Substitutions in a minibinder for an XRE family regulator

The target is an XRE family DNA-binding transcriptional regulator from Bacillales, or possibly one domain of it.

Target sequence: MAISYKPLFRLLTERELTKSQFREAIGMGTTQLAKMGKGEYIALELIDKICAHFDVQPGDVIEYVKEPKEI

Starting binder sequence: SLSKYLLNGSGSPEERSANDLIRSAVTVVENGTAPESGLPLSKTDIIDTLRVIIELLDDIIKMTTDKNIIKTINMVKDYIRDFIKLLQ

Co-folded model of the target and the binder:
């Protein structure tokens, strides 16, 4: 997948938040968190909620990664 | 059933968080549906969601010293792992 949530997970580490605390703060479901953790696309609405909660921009939550060549 | 692991002690934030995750796991295991939407889950999505629930339960262990909460969480994790084995 070309979209990475690595910036979000770095943000959680910097803010000393567990995934459990993050999920509860956003109101994210366990299935939605599972999709994010395995790198699947999530609704832009969730990105909006994350940005609003942390007062950050979408570029602080997601990044585009050029997909590596298949090995 | 997983619902037998619901905690009814002090009502601490960690206890409430654990119970929320246990209820989510009950919904996934018993109904095969997403807790937040009620929509059906594929077998792969069930397994992935249950694995995330285990990870979130581990986060709660880091936030508490309550031995009853920790013991219950470990039992729930074992139940979930056994259930995942049955699906695979």
């Amino acid at each position: 997948m070309a979209i990475s949530y690595k910036p979000l997970f770095r943000l959680l580490t910097e803010r000393e938040l567990t995934k459990s605390q993050f999920r509860e703060a956003i109101g994210m479901g366990t299935t939605q968190l599972a999709k994010m953790g395995k790198g699947e696309y999530i609704a832009l609405e969730l990105i909006d909620k994350i940005c609003a909660h942390f007062d950050v921009q979408p570029g602080d939550v997601i990044e585009y990664v050029k997909e590596p060549k298949e090995i | 059933s997983l619902s037998k692991y619901l905690l009814n002690g002090s009502g601490s934030p960690e206890e409430r968080s654990a119970n929320d995750l246990i209820r989510s796991a009950v919904t996934v295991v018993e109904n095969g549906t997403a807790p937040e939407s009620g929509l059906p889950l594929s077998k792969t999505d069930i397994i992935d969601t249950l694995r995330v629930i285990i990870e979130l339960l581990d986060d709660i262990i880091k936030m508490t010293t309550d031995k009853n909460i920790i013991k219950t969480i470990n039992m729930v994790k074992d139940y979930i792992r056994d259930f995942i084995k049955l699906l695979q």

Every structure here, and every gain or loss of binding, is a computational estimate rather than a measurement.

Does E36F, in a binder loop, make a weaker binder than the starting design, our first template? Prediction: yes, much weaker. The binder's Glu36 lies against target Gly29, Thr31 and Gln32 and hydrogen bonds to the backbone of the last two. A phenylalanine side chain cannot form those bonds, which may be why the variant has no reliable placement on the target.

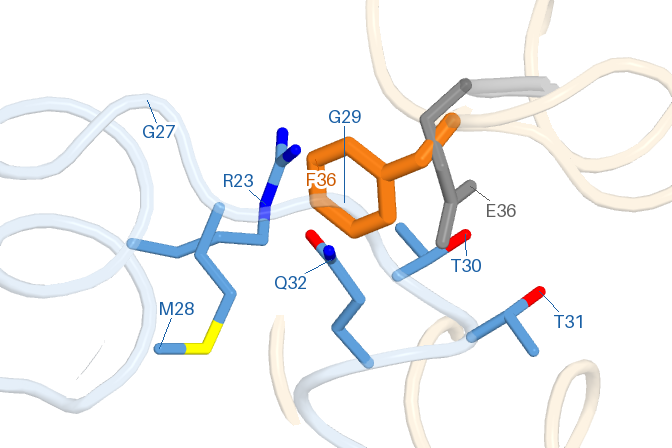
E36F overlaid on the template's pose near target Arg23 and Gly27 through Gln32, with the old side chain gray, the new one orange and target residues blue. The close-ups each come from a single predicted structure, whose polar contacts are dashed; the text counts only contacts that most of the models share.

Does the E36D variant gain or lose affinity compared with the template? Prediction: it loses affinity. Aspartate keeps the charge but is one carbon shorter. It still touches target Gly29 but loses the contacts and backbone hydrogen bonds with Thr31 and Gln32, suggesting that charge is not enough without reach. Glu36 stays.

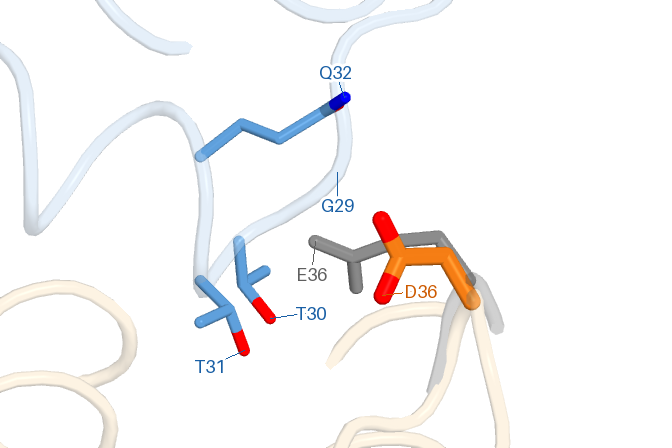
E36D beside target Gly29, Thr30, Thr31 and Gln32.

Is it true that S17D, in the binder's first helix, impairs recognition? Prediction: true, and severely. Binder Ser17 hydrogen bonds to target Glu24, whereas aspartate puts a negative charge beside that acid, probably turning attraction into repulsion. Elsewhere, target Thr31 loses its hydrogen bond with binder Thr49 and gains one with binder Glu36. The template keeps its serine.

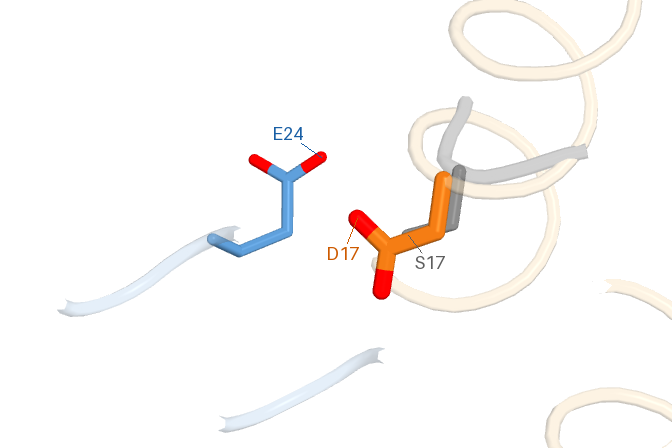
S17D beside target Glu24.

Is binding tighter, looser or the same with T49A, in the binder's second helix? Prediction: looser. Binder Thr49 rests against target Thr30 and hydrogen bonds to Thr31. Alanine has no hydroxyl and only grazes target Thr31 and Ala34. That threonine picks up a hydrogen bond from binder Glu36 and a contact with binder Leu41, apparently too little compensation. Thr49 stays.

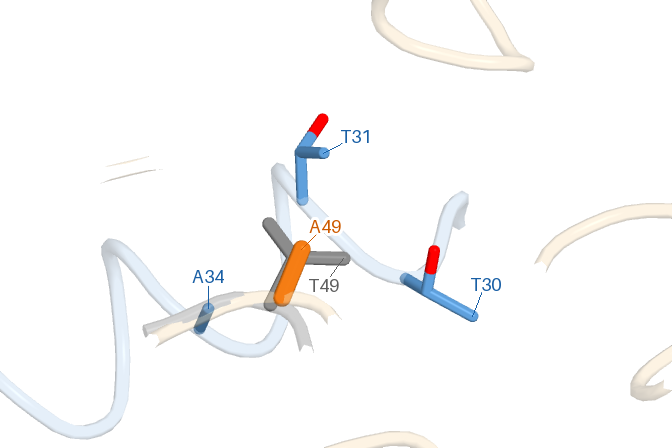
T49A with target Thr30, Thr31 and Ala34.

How does S17E alter the interaction with the target? Prediction: the interaction is diminished. In place of serine's hydrogen bond, an acid again sits near target Glu24. The longer glutamate also hydrogen bonds to target Ser20 and forms a salt bridge with Arg23, which may explain why it costs less than aspartate. Binder Thr49 loses its bond to target Thr31, and binder Met63 leaves target Gln21. The template is unchanged.

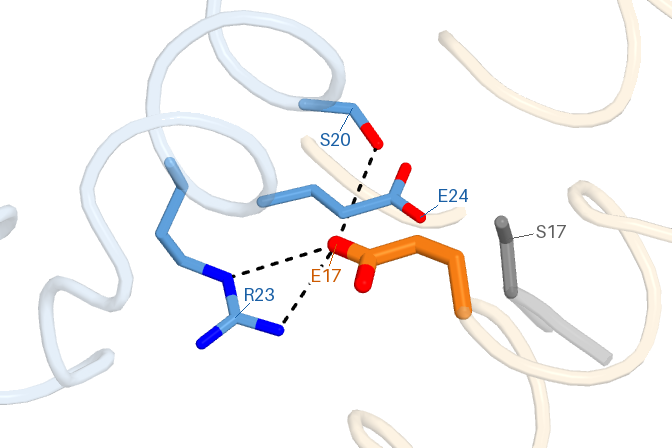
S17E with target Ser20, Arg23 and Glu24.

Does E36N weaken or strengthen the association? Prediction: it weakens it greatly. Asparagine can form hydrogen bonds, but it lacks the length and charge that glutamate brings to the backbone of target Thr31 and Gln32. Losing both plausibly costs more than shortening alone, though the modelled complex is too uncertain to show new contacts. The variant is dropped.

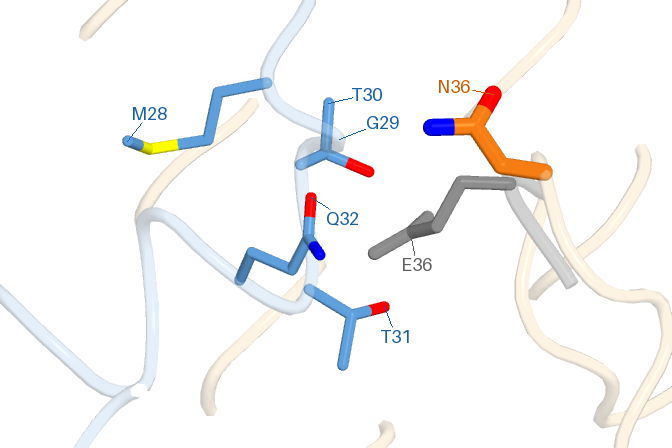
E36N overlaid on the template's pose near target Met28 through Gln32.

Does V52M, in the second helix, make this a weaker binder? Prediction: not weaker; stronger, in fact. Both valine and methionine sit against target Leu33 and Ala34. The longer, more flexible methionine may fit this hydrophobic patch better, although its partners are the same. Binder Asp45 also ends up near the like charge of target Glu40. The V52M variant becomes the template.

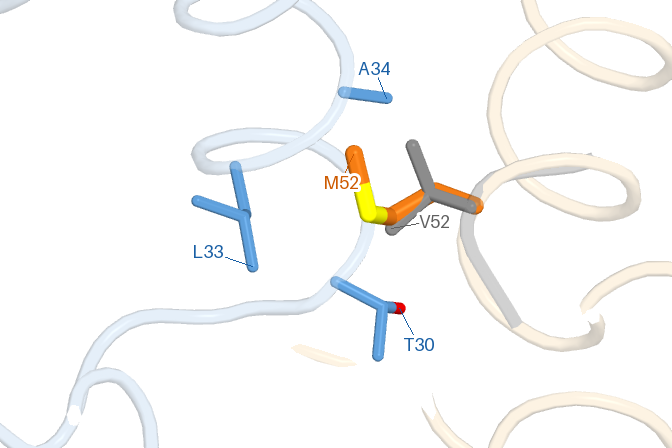
V52M with target Thr30, Leu33 and Ala34.

Does the P40Q variant gain or lose affinity against this new template? Prediction: it loses a great deal. Binder Pro40 sits in a loop and has no consistent contact with the target, and the variant cannot be placed reliably, so contacts do not explain the result. Proline restricts the backbone and may help shape the loop that carries Glu36. It stays.

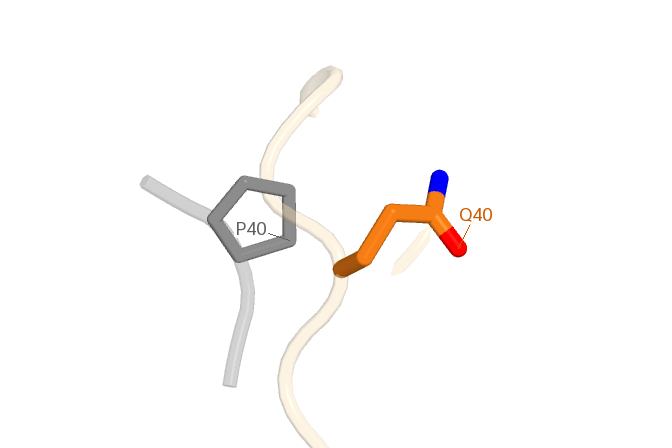
P40Q overlaid on the template's pose, with no target residue close enough to draw.

Is it true that T49Q impairs recognition? Prediction: true, by a large margin. Threonine touches target Thr30 and Thr31 and hydrogen bonds to the latter. Glutamine bonds to both, but binder Ala34 leaves target Thr31, and binder Glu36 lets go of target Gln32 while gaining a bond to the Thr30 backbone. The larger side chain seems to make its bonds at the neighboring loop's expense. Thr49 is kept.

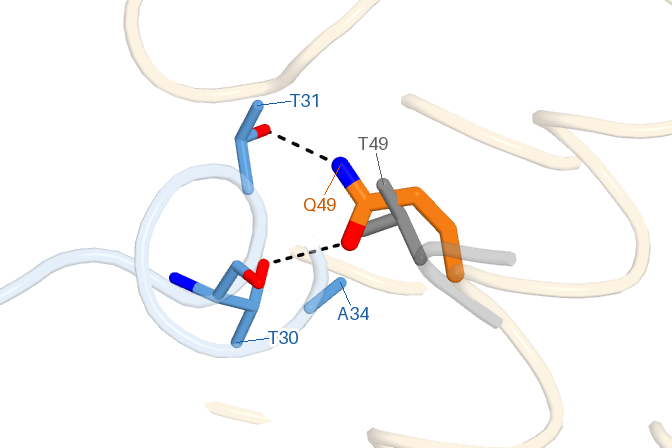
T49Q beside target Thr30, Thr31 and Ala34.

What is the verdict on L56P: tighter, looser or the same binding? Prediction: far looser. Binder Leu56 nestles against target Lys19, Ser20 and Leu33. Proline offers less hydrophobic surface and lacks the backbone amide hydrogen that a helix relies on, so it probably distorts the second helix too. No dependable bound arrangement emerges, and leucine stays.

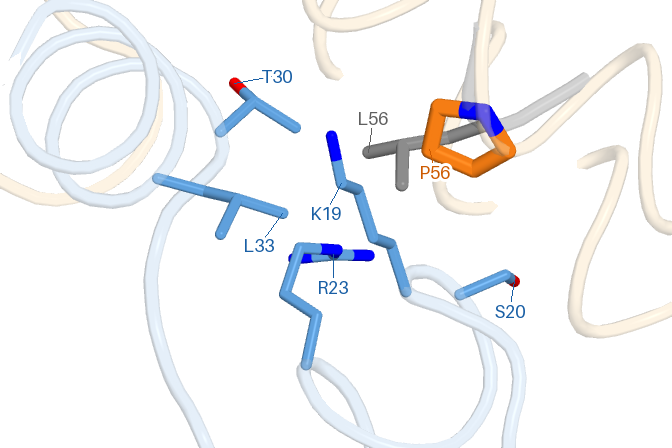
L56P overlaid on the template's pose near target Lys19, Ser20, Arg23, Thr30 and Leu33.

How does E36S alter the interaction? Prediction: it is sharply diminished. Serine is polar, but it is uncharged and probably too short to replace glutamate's hydrogen bonds to the backbone of target Thr31 and Gln32. Where this variant would sit is unclear, and the template retains Glu36.

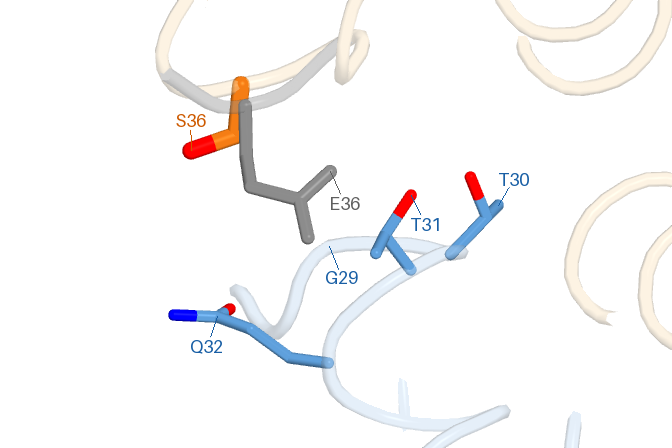
E36S overlaid on the template's pose near target Gly29 through Gln32.

Does D45E, in the second helix, weaken or strengthen the association? Prediction: it strengthens it. In the current template, binder Asp45 forms a salt bridge with target Lys35 but lies near target Glu40. Glutamate keeps the bridge and avoids that like charge, perhaps thanks to its extra reach. Relief from repulsion may be only partial, since binder Asp48 now lies near Glu40 instead. The template becomes V52M+D45E.

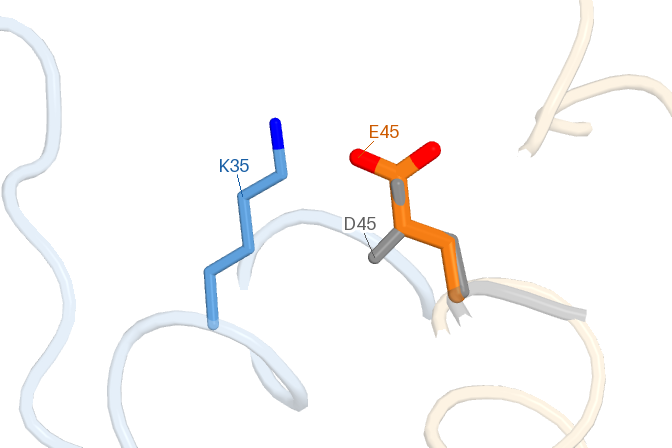
D45E beside target Lys35.

Does T49I make a weaker binder? Prediction: yes, much weaker. Isoleucine is branched like threonine, but bigger and without a hydroxyl. It still touches target Thr31 but loses the hydrogen bond to it and the contact with Thr30. As with glutamine, binder Ala34 leaves target Thr31 and binder Glu36 leaves target Gln32, here gaining bonds to Thr31 and the Thr30 backbone. Added bulk again appears to disturb the loop, so Thr49 stays.

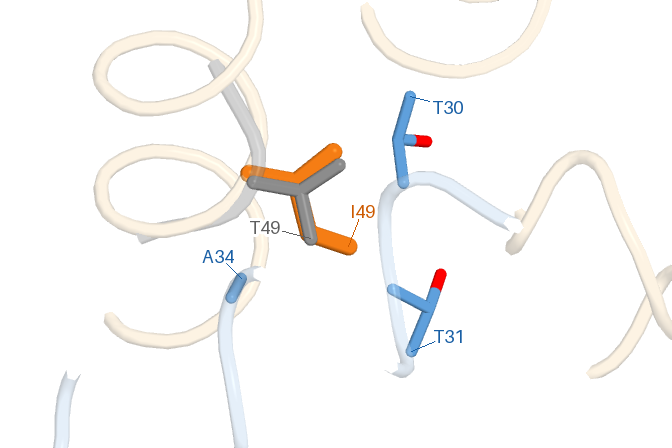
T49I with target Thr30, Thr31 and Ala34.

Does the M52V variant, which restores the starting residue, gain or lose affinity? Prediction: it loses affinity. Valine touches target Leu33 and Ala34 just as methionine does. However, binder Glu45 loses its salt bridge to target Lys35 and binder Thr49 sits less snugly on target Thr31, although binder Asp48 escapes target Glu40. Methionine may help seat the whole helix, and it remains in the template.

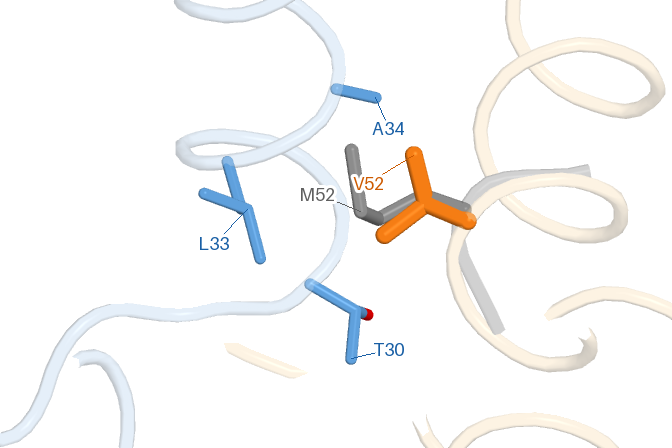
M52V beside target Thr30, Leu33 and Ala34.

Is it true that L41P, in the binder's loop, impairs recognition? Prediction: true, and heavily. Binder Leu41 only brushes target Thr31, too light a contact to explain the result, and the variant's position on the target is unresolved. Proline may force an unsuitable backbone shape, or leucine may support the loop from within. Leu41 is kept.

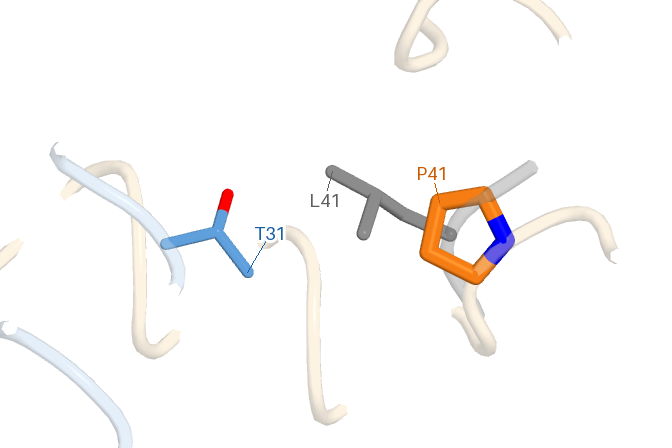
L41P overlaid on the template's pose near target Thr31.

Is binding tighter, looser or the same with L21Q, in the first helix? Prediction: much looser. Binder Leu21 makes only glancing contact with target Arg23 and Thr30, and the variant gives no trustworthy complex, so contacts say little. A polar glutamine might upset hydrophobic packing that holds the binder's helices in place. The template stands.

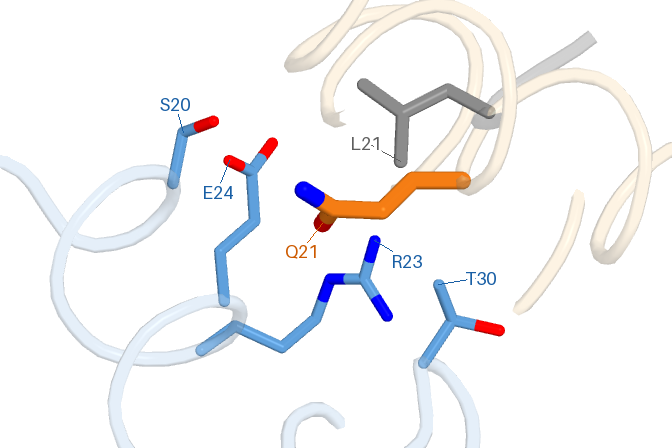
L21Q overlaid on the template's pose near target Ser20, Arg23, Glu24 and Thr30.

How does E36D alter the interaction now that the template carries V52M+D45E? Prediction: the interaction is diminished. Aspartate again touches only target Gly29, giving up glutamate's backbone bonds to Thr31 and Gln32. This time binder Ala34 also loses contact with target Thr31. Reach seems to matter in both backgrounds, and Glu36 stays.

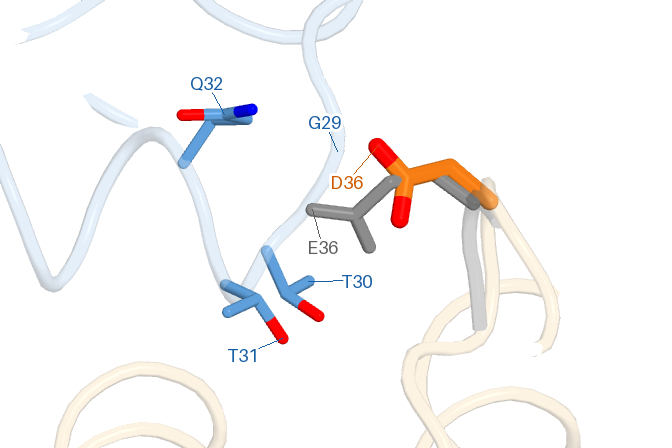
E36D with target Gly29, Thr30, Thr31 and Gln32.

The best design overall is V52M+D45E, which has a confidently modelled interface and is predicted to bind better than the start.

Final binder sequence: SLSKYLLNGSGSPEERSANDLIRSAVTVVENGTAPESGLPLSKTEIIDTLRMIIELLDDIIKMTTDKNIIKTINMVKDYIRDFIKLLQ

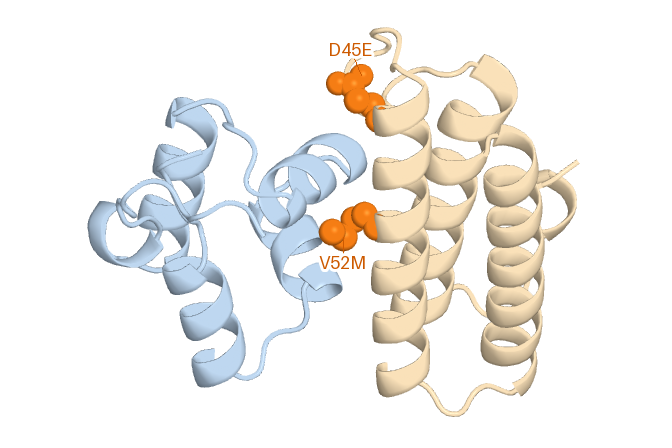
The final complex, with the target pale blue, the binder pale orange and the side chains of V52M+D45E as orange spheres.

So what does this target want? The predictions favor a precise polar fit along its stretch from Gly29 to Gln32. Glutamate at binder position 36 reaches the target backbone, and aspartate, asparagine, serine and phenylalanine all do worse. At position 49 they favor threonine, small and able to hydrogen bond, with the bulkier replacements costing more than alanine.

Along the binder's second helix, the predictions favor hydrophobic Met52 and Leu56 over target Leu33, and glutamate rather than aspartate at position 45, facing target Lys35. The modelled interface also includes salt bridges from binder Asp20, Asp48 and Glu55 to target Arg23, Lys38 and Lys19 respectively, and hydrogen bonds from binder Asp59 to the target backbone at Lys19 and Ser20, though no variant tests these positions.

Acids do not suit every site: beside target Glu24, the predictions favor neutral serine at binder position 17. They also favor avoiding proline at binder positions 41 and 56, and keeping Leu21, Pro40 and Leu41, which have little or no contact with the target but may hold the binding surface in shape.